The starting design was a nanobody (VHH) directed against a toxin from Bacillota. All structures and binding effects described here were computed, and none was measured.

Target sequence: MCSDAVLHAIIAEIARAYRTAYGTALRHIYLYGSYARGDFETDSDIDLVAIVEGERGELQRKLKDIWNISAELELEYDVIISPTVIPAAEFAAYDGALPYYANIAKEGVEISA

Starting design: QVQLVESGGGLVQPGGSLRLSCAASGFTFSDYDMGWFRQDPGKEREFVAALSWDGLLIAYADSVKGRFTISRDNAKNTLYLQMNNPKPEDTAVYYCARLKRWLPNPELDEVDYWGQGTQVTVSS

In silico complex, binder last:
């Protein structure tokens, strides 16, 4: 479990990594899961997702750059960080049909990109 | 002494836009999470939007998502609410609020200071 200041620092660094990787294709960043709900525990993941214009394979390849940064932060702060990406067209098409996408759209805390 | 003063309210047509401002004084604005709430006559105040002290975390009520944008300028001690594509249902008194802590859907008891409110009327 990390302090509020550490949580904000981690989220800011990951948001910066998303912006660097995806540039103008980046539409949204959401915090979801237990940290968004406020019911996190000591070993809970910091769950983040970027909604990005583009093709799934390309977006997934660029996600490795974010994972390099999150791995450094995990070691530094002794936390678990789970960055992911969803293509914007898929998110828009399925946000009411798939529970995972619907939950992000309804319950996610938006991160200023 | 803490003061929150809203401005920018008024009459707007459906589909138009309006920008609310909240001038903060009497505290270190950049240390506090802030929010907007609104109230219809005879009802309790309801959550509209929240923004963390550093502008990083943003939350909206479902009814305004995609239409309203909360922002802040910590150098000017000002909180904003940009209201795009307003609907008659958005007619209410809008209140600036200082939050005790960050929550994505804060209840009224999470507010420690309220502004005086500014009326927004969306013509039908």
């Amino acid at each position: 479990m990390c302090s509020d200041a550490v949580l904000h620092a981690i989220i800011a660094e990951i948001a910066r990594a998303y912006r660097t990787a995806y540039g103008t294709a980046l539409r949204h960043i959401y915090l979801y899961g237990s940290y968004a709900r406020g019911d996190f525990e000591t070993d809970s993941d910091i769950d983040l997702v970027a909604i990005v214009e583009g093709e799934r394979g390309e977006l997934q390849r660029k996600l490795k750059d974010i994972w390099n940064i999150s791995a450094e932060l995990e070691l530094e702060y002794d936390v678990i960080i789970s960055p992911t990406v969803i293509p914007a067209a898929e998110f828009a098409a399925y946000d009411g049909a798939l529970p995972y996408y619907a939950n992000i759209a309804k319950e996610g805390v938006e991160i200023s990109a | 002494q803490v003061q929150l003063v809203e401005s920018g309210g008024g009459l707007v047509q459906p589909g138009g836009s309006l920008r609310l401002s909240c001038a903060a004084s009497g505290f270190t604005f950049s240390d506090y999470d802030m929010g907007w709430f609104r109230q219809d006559p005879g009802k309790e105040r309801e959550f509209v939007a929240a923004l963390s002290w550093d502008g990083l975390l943003i939350a909206y009520a479902d009814s305004v998502k995609g239409r309203f944008t909360i922002s802040r300028d910590n150098a000017k001690n000002t909180l904003y609410l940009q209201m795009n594509n307003p609907k008659p249902e958005d007619t209410a008194v809008y209140y600036c609020a200082r939050l005790k802590r960050w929550l994505p859907n804060p209840e009224l008891d999470e507010v420690d200071y309220w502004g005086q409110g500014t009326q927004v009327t969306v013509s039908s």

Numbering runs sequentially along each chain, with no antibody scheme. In the binder's CDR2 loop, Trp53, Asp54, Leu56 and Leu57 gathered around His8 on a target helix, while the backbones of Leu56 and Ile58 hydrogen-bonded to those of target Ser112 and Glu110. From CDR3, Trp102 and Pro104 rested on Val109 in a target strand.

## Design 1: p.Leu56Tyr

Binder Leu56 lay against target His8, Ile11, Ala12 and Ile111. With tyrosine there, predicted binding was far weaker. No reliable pose emerged, possibly because the ring was too large for the space between helix and strand.

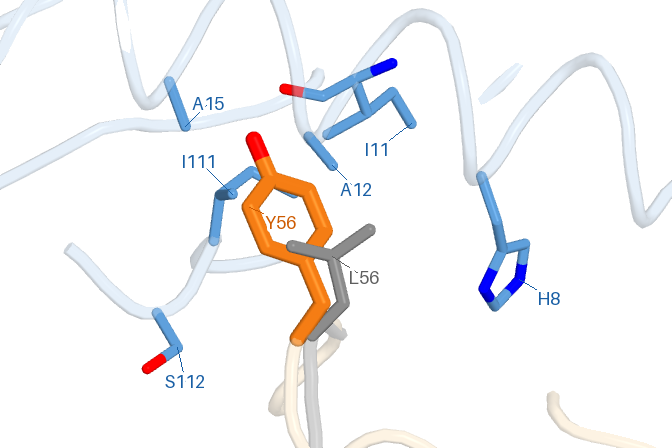
p.Leu56Tyr overlaid on the earlier pose, with the old side chain gray, the new one orange, and target residues including His8, Ile11 and Ile111 blue. Each close-up shows one of several predicted models, with close polar atoms joined by dashes; some don't hold up in repeat predictions, and the text doesn't count them.

## Design 2: p.Leu56Val + p.Pro104Leu

The same leucine became valine, and Pro104, which touched target Val109, became leucine. Predicted affinity was much lower, and the binder could not be placed with confidence. Valine may have been too short, but either substitution could have been responsible.

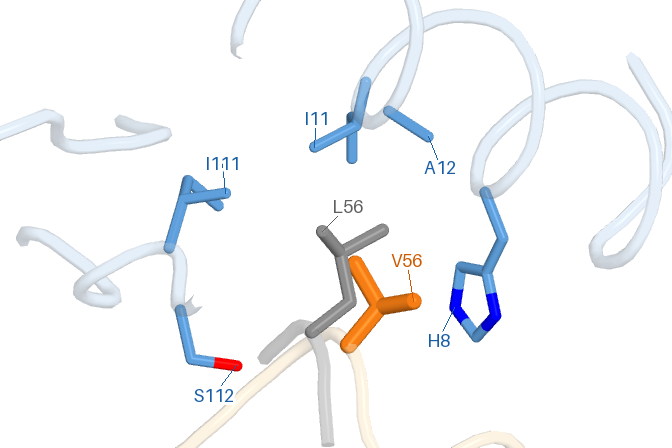
p.Leu56Val among target His8, Ile11, Ala12 and Ile111.

## Design 3: p.Leu56Ala

Alanine removed most of the side chain that had reached target Ile11 and Ile111. This was predicted to destabilize the complex greatly. The pose became uncertain, suggesting that leucine's nonpolar bulk helped anchor the loop.

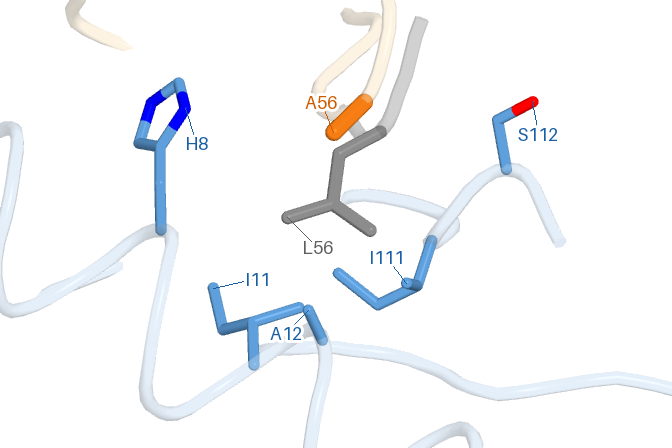
p.Leu56Ala facing target His8, Ile11, Ala12 and Ile111.

## Design 4: p.Asp54Ser + p.Gly55Ser

Binder Asp54 hydrogen-bonded to target His8, and binder Gly55 grazed target Ser112. Serine at both positions made a far poorer predicted binder, with no dependable pose. Losing the carboxylate or glycine's backbone freedom may have upset the CDR2 turn.

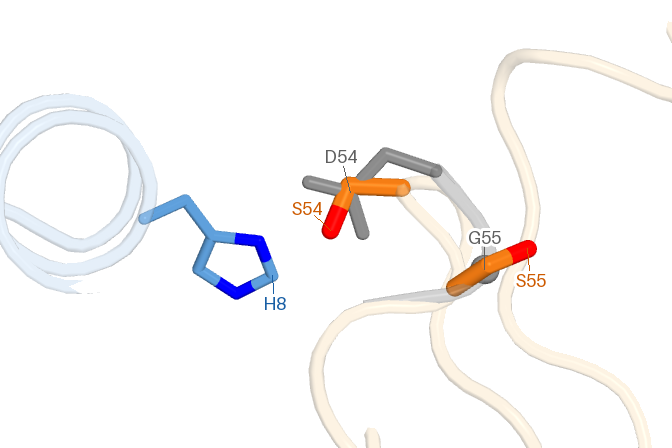
p.Asp54Ser + p.Gly55Ser overlaid on the earlier pose near target His8.

## Design 5: p.Ile58Leu + p.Leu103Thr

Binder Ile58 lay against target Glu110 and Ser112, whereas binder Leu103 had no consistent partner. Predicted binding was stronger, and this became the running best. Leu58 kept the same contacts and Thr103 gained none, so the contacts neither explained the gain nor showed which substitution caused it.

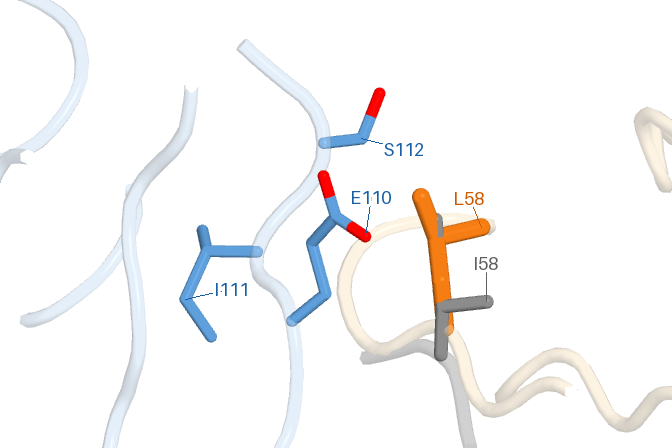
p.Ile58Leu beside target Glu110, Ile111 and Ser112.

## Design 6: p.Asp54Glu

Glutamate lengthened the side chain that bonded to target His8 by one methylene. The substitution was expected to reduce affinity sharply, and left no trustworthy pose. Since the charge was unchanged, the carboxylate's placement probably mattered.

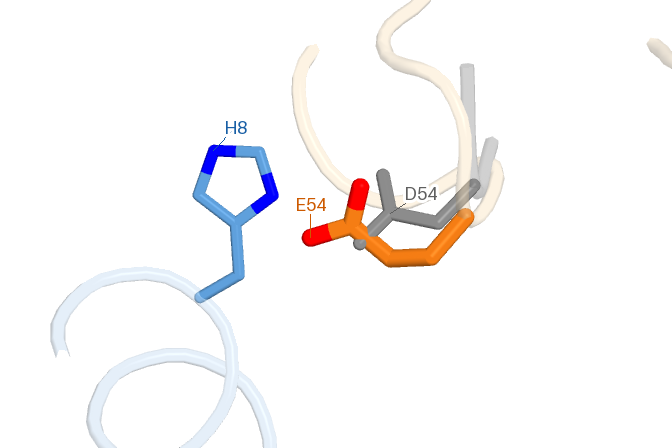
p.Asp54Glu next to target His8.

## Design 7: p.Asp54Ser + p.Leu58Ile

Serine replaced the aspartate facing target His8, and binder Leu58, on target Glu110 and Ser112, reverted to isoleucine. Predicted affinity was far lower. The binder adopted a different pose, with Ser54 bonding to target Glu13 and Ile58 lacking steady contact. Isoleucine had supported the starting pose, so losing aspartate seemed the likelier cause, though it was not isolated.

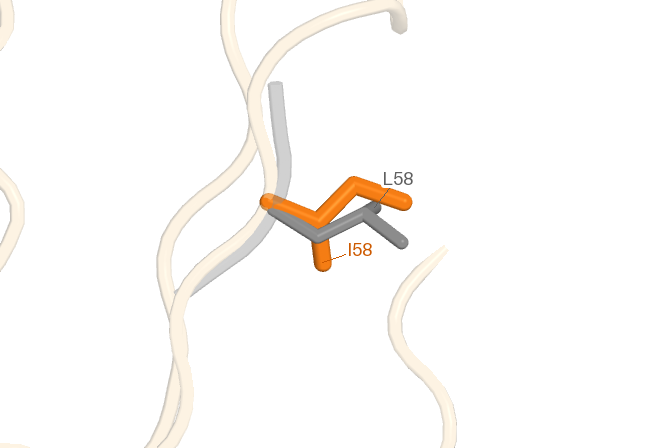
p.Leu58Ile with the old binder overlaid on the new pose and no target residue near enough to draw.

## Design 8: p.Leu58Val

Binder Leu58, lying on target Glu110 and Ser112, was shortened to valine. Predicted binding was weaker. Those contacts and the backbone hydrogen bond survived, so perhaps the smaller, β-branched side chain covered the surface less well.

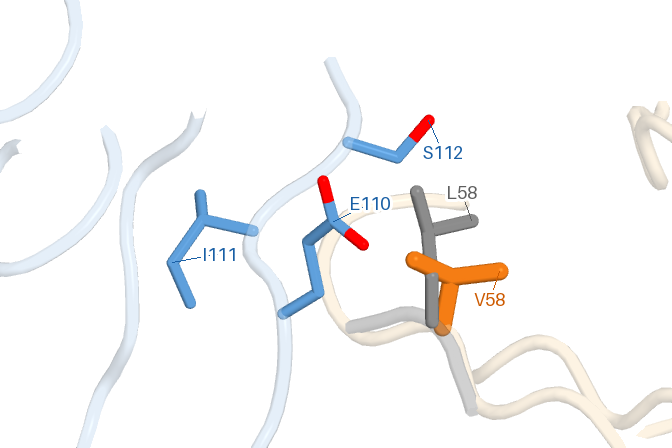
p.Leu58Val alongside target Glu110, Ile111 and Ser112.

## Design 9: p.Leu58Phe

An aromatic ring replaced the same leucine over target Glu110 and Ser112. The result was a poorer predicted binder. Phe58 additionally reached target Ile111, and binder Gly55 gained a backbone hydrogen bond to target Ser112, so the contacts did not account for the decline.

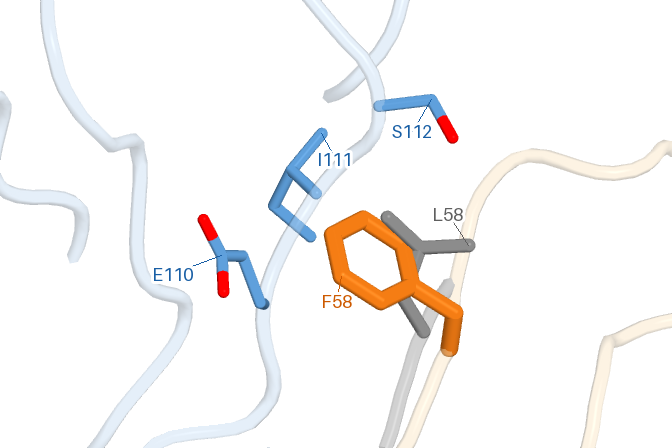
p.Leu58Phe with target Glu110, Ile111 and Ser112.

## Design 10: p.Pro104Asn

Binder Pro104 rested on target Val109. Asparagine there was predicted to stabilize the complex and joined the running best. It kept that contact and hydrogen-bonded to the backbone of target Gly108. The gain plausibly came from offering a hydrogen-bond donor, which proline lacks.

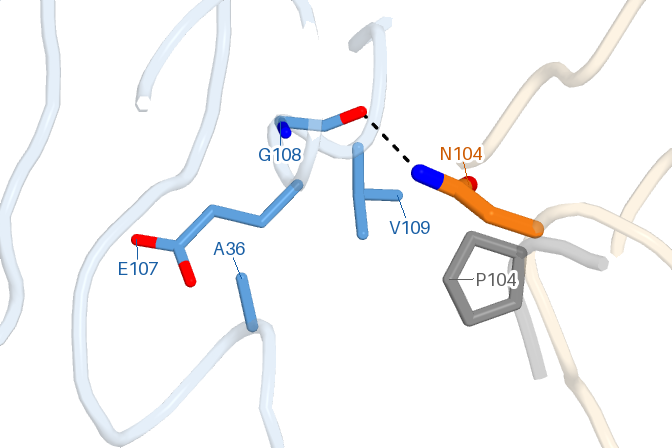
p.Pro104Asn near target Ala36, Glu107, Gly108 and Val109.

## Design 11: p.Trp102Phe

Binder Trp102 also leaned on target Val109. With phenylalanine, predicted affinity was higher, and the substitution was carried forward.

Phe102 kept the contact, but the pose shifted. Binder Leu57 reached target Ile11, while framework Lys65 and CDR3 Arg101 hydrogen-bonded to the backbones of target Ala105 and Gly38, respectively. Binder Leu56 left target Ala12, and binder Asn104 left target Gly108 and Val109. In this pose, Asn104 paired backbones with target Ala36, and binder Thr103 touched target Arg37. The smaller ring may have let the whole binder settle more favorably.

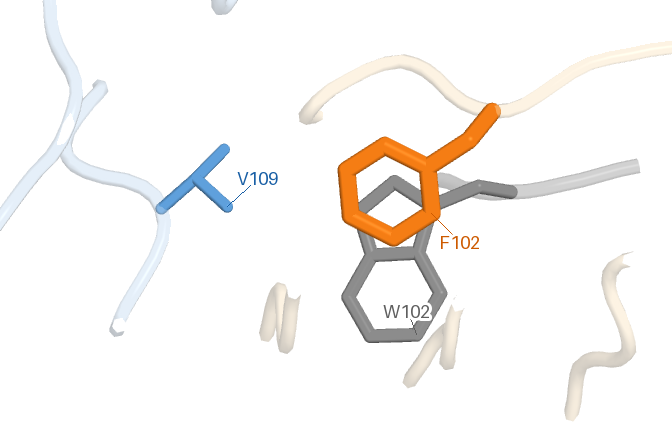
p.Trp102Phe against target Val109.

## Design 12: p.Leu57Ile

Binder Leu57 now touched target His8, Ile11 and Val109. Its isomer gave much weaker predicted binding. Ile57 traded target Ile11 for Ile111, and although binder Leu56 regained target Ala12, CDR3 lost contacts with target Ala36, Arg37 and Gly38. Branching nearer the backbone may have tilted the binder away from that loop.

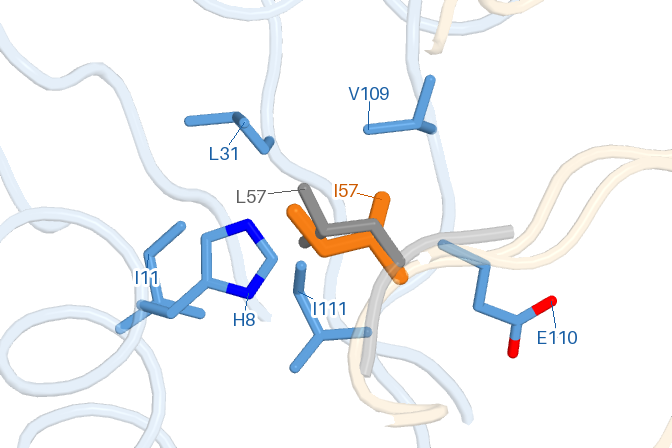
p.Leu57Ile among target His8, Ile11, Val109 and Ile111.

## Design 13: p.Trp53Lys

In the running best, Trp53 hydrogen-bonded to target Asp4 and lay against target His8. Lysine was expected to reduce affinity. It formed a salt bridge with Asp4 but no longer covered His8, and binder Leu57 lost target Ile11. The charge pair apparently could not replace the ring's packing.

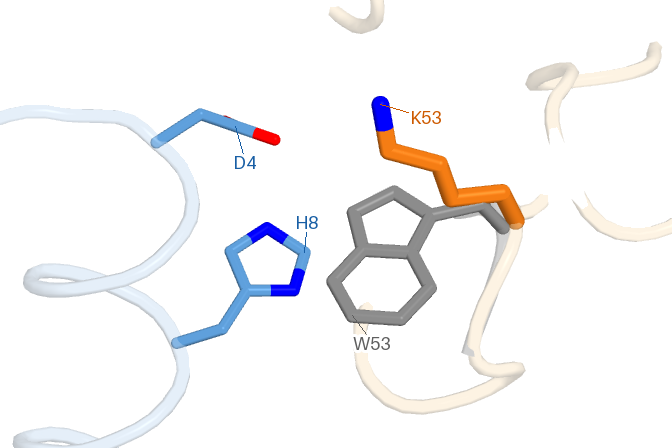
p.Trp53Lys beside target Asp4 and His8.

## Design 14: p.Ser52Ala + p.Leu56Asp

Binder Ser52 only brushed target His8, while binder Leu56 sat against target His8, Ile11 and Ile111. Together, the substitutions were predicted to destabilize the complex severely, and no convincing pose remained. A charge beside the isoleucines was probably costly, although Ala52 may also have contributed.

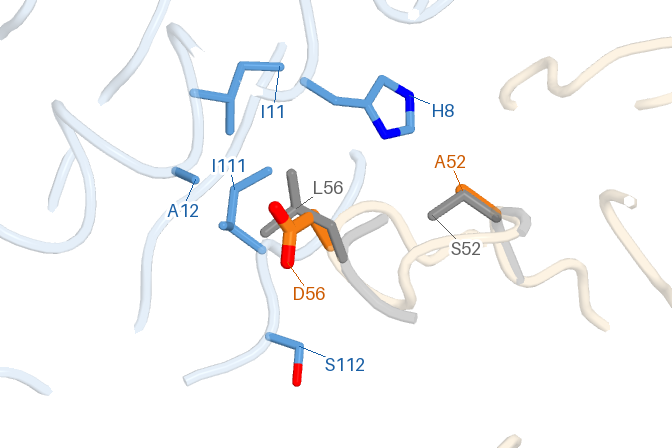
p.Ser52Ala + p.Leu56Asp overlaid on the earlier pose by target His8, Ile11 and Ile111.

## Design 15: p.Arg101Glu

This substitution reversed the charge of the residue bonded to the backbone of target Gly38. Predicted affinity was lower. Glu101 found no steady partner, and contacts with target Ile11, Ala36 and Arg37 were lost elsewhere. Arginine had probably tethered CDR3 by donating a hydrogen bond, which a carboxylate cannot do.

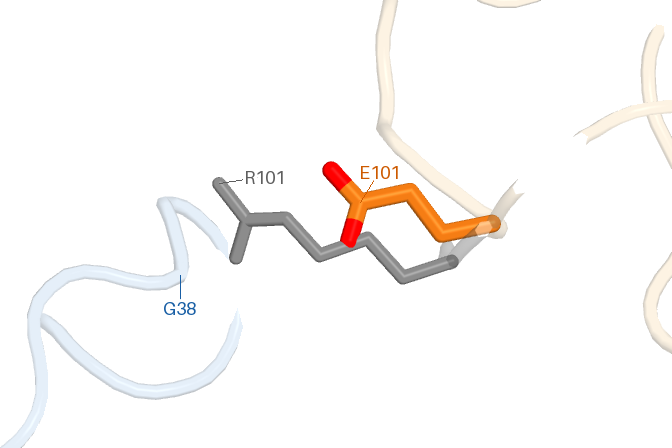
p.Arg101Glu near target Gly38.

## Design 16: p.Ser52Gly

Glycine removed the side chain of binder Ser52, which skimmed target His8. The design was a much poorer predicted binder. Gly52 made no lasting contact, and binder Leu57 lost target Ile11. These small changes hardly explained the drop; serine may have supported the shape of CDR2.

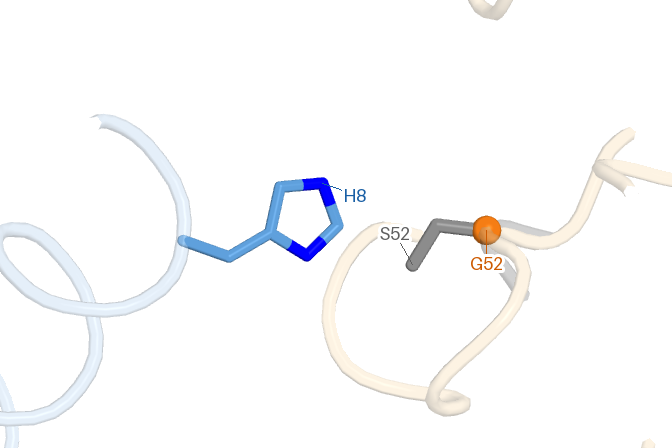
p.Ser52Gly near target His8.

## Design 17: p.Trp53Glu

Glutamate replaced the tryptophan that met target Asp4 and His8. Predicted binding was far weaker. Glu53 scarcely reached His8, and contacts with target Ile11, Arg37 and Gly38 were lost elsewhere, though binder Leu56 regained target Ala12. Repulsion from Asp4, added to the loss of the ring, could explain why this cost more than lysine.

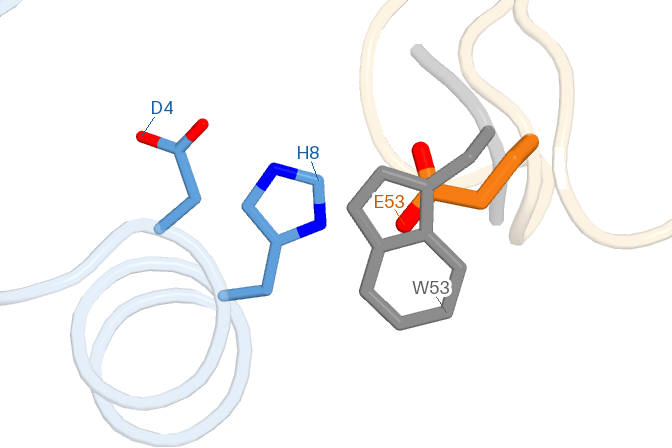
p.Trp53Glu with target Asp4 and His8.

## Design 18: p.Ser52Ile

A bulky, nonpolar side chain replaced the serine at the edge of target His8. This was expected to reduce affinity greatly. Ile52 pressed on His8, while binder Leu57 left target His8 and Ile11 for Ile111, which binder Leu56 lost. The added bulk seemed to displace both leucines.

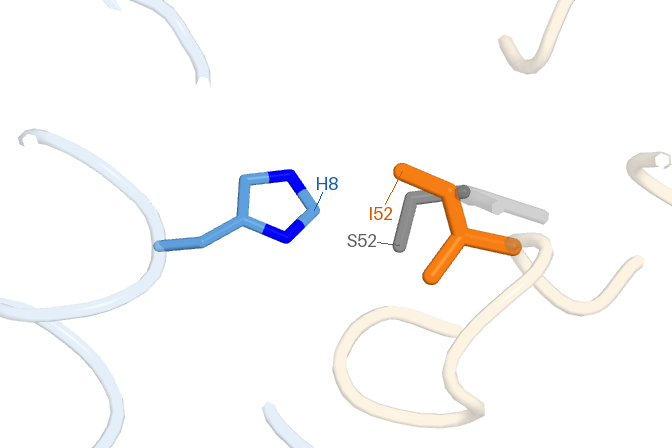
p.Ser52Ile next to target His8.

## Design 19: p.Leu57Phe

Phenylalanine replaced the leucine contacting target His8, Ile11 and Val109. Predicted affinity was lower. The ring kept those partners and added target Leu31 and Ile111. Binder Leu56 regained target Ala12, and binder Asn104 bonded to the backbones of target Lys106 and Gly108. However, binder Lys65, Arg101 and Thr103 lost target Ala105, Gly38 and Arg37, respectively, suggesting that the ring fitted at the expense of more distant contacts.

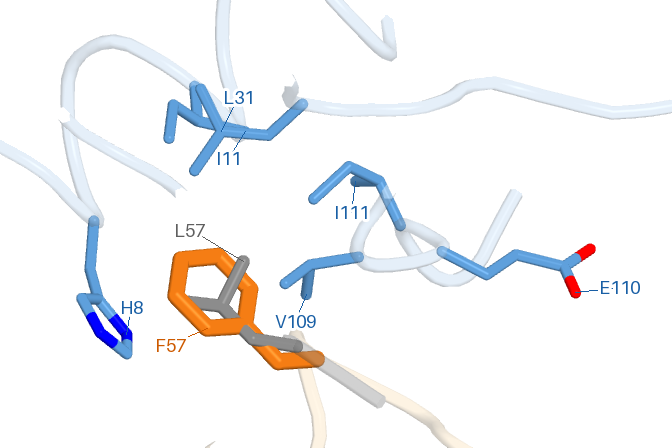
p.Leu57Phe among target His8, Ile11, Leu31, Val109 and Ile111.

## The overall best

Design 11, carrying p.Ile58Leu + p.Trp102Phe + p.Leu103Thr + p.Pro104Asn, finished as the best. It was a far better predicted binder than the start, with a confidently modelled interface.

Final sequence: QVQLVESGGGLVQPGGSLRLSCAASGFTFSDYDMGWFRQDPGKEREFVAALSWDGLLLAYADSVKGRFTISRDNAKNTLYLQMNNPKPEDTAVYYCARLKRFTNNPELDEVDYWGQGTQVTVSS

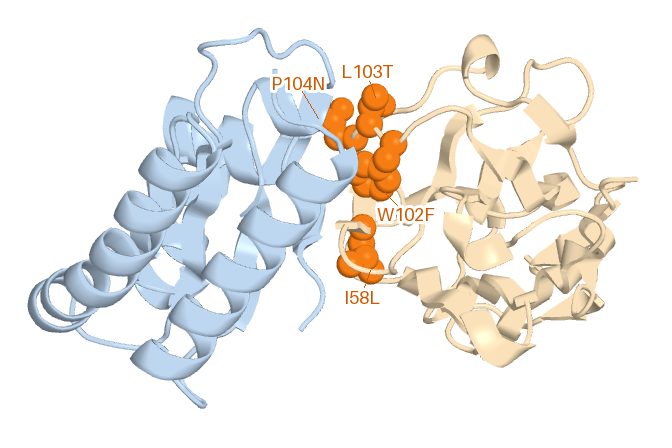
The final complex, with the target pale blue, the binder pale orange, and side chains that differ from the start as orange spheres.

## What the target wants

The predictions favored a closely fitted CDR2 around target His8, Ile11 and the nearby strand. On the binder, that meant small, polar Ser52, aromatic Trp53, short, acidic Asp54, and leucines at 56, 57 and 58, with backbone bonds to target Glu110 and Ser112. In CDR3, they preferred the smaller aromatic Phe102 on target Val109, with Arg101 and Asn104 hydrogen-bonding to target backbone, as framework Lys65 also did. The preference for Thr103 was never tested alone.

They disfavored resizing or β-branching the leucines, changing the size of residues 52 or 54, and placing acids at 53, 101 and probably 56. Phenylalanine at 57 or 58 added local contacts yet lowered predicted affinity, so fit across the whole site appeared to matter more than bulk.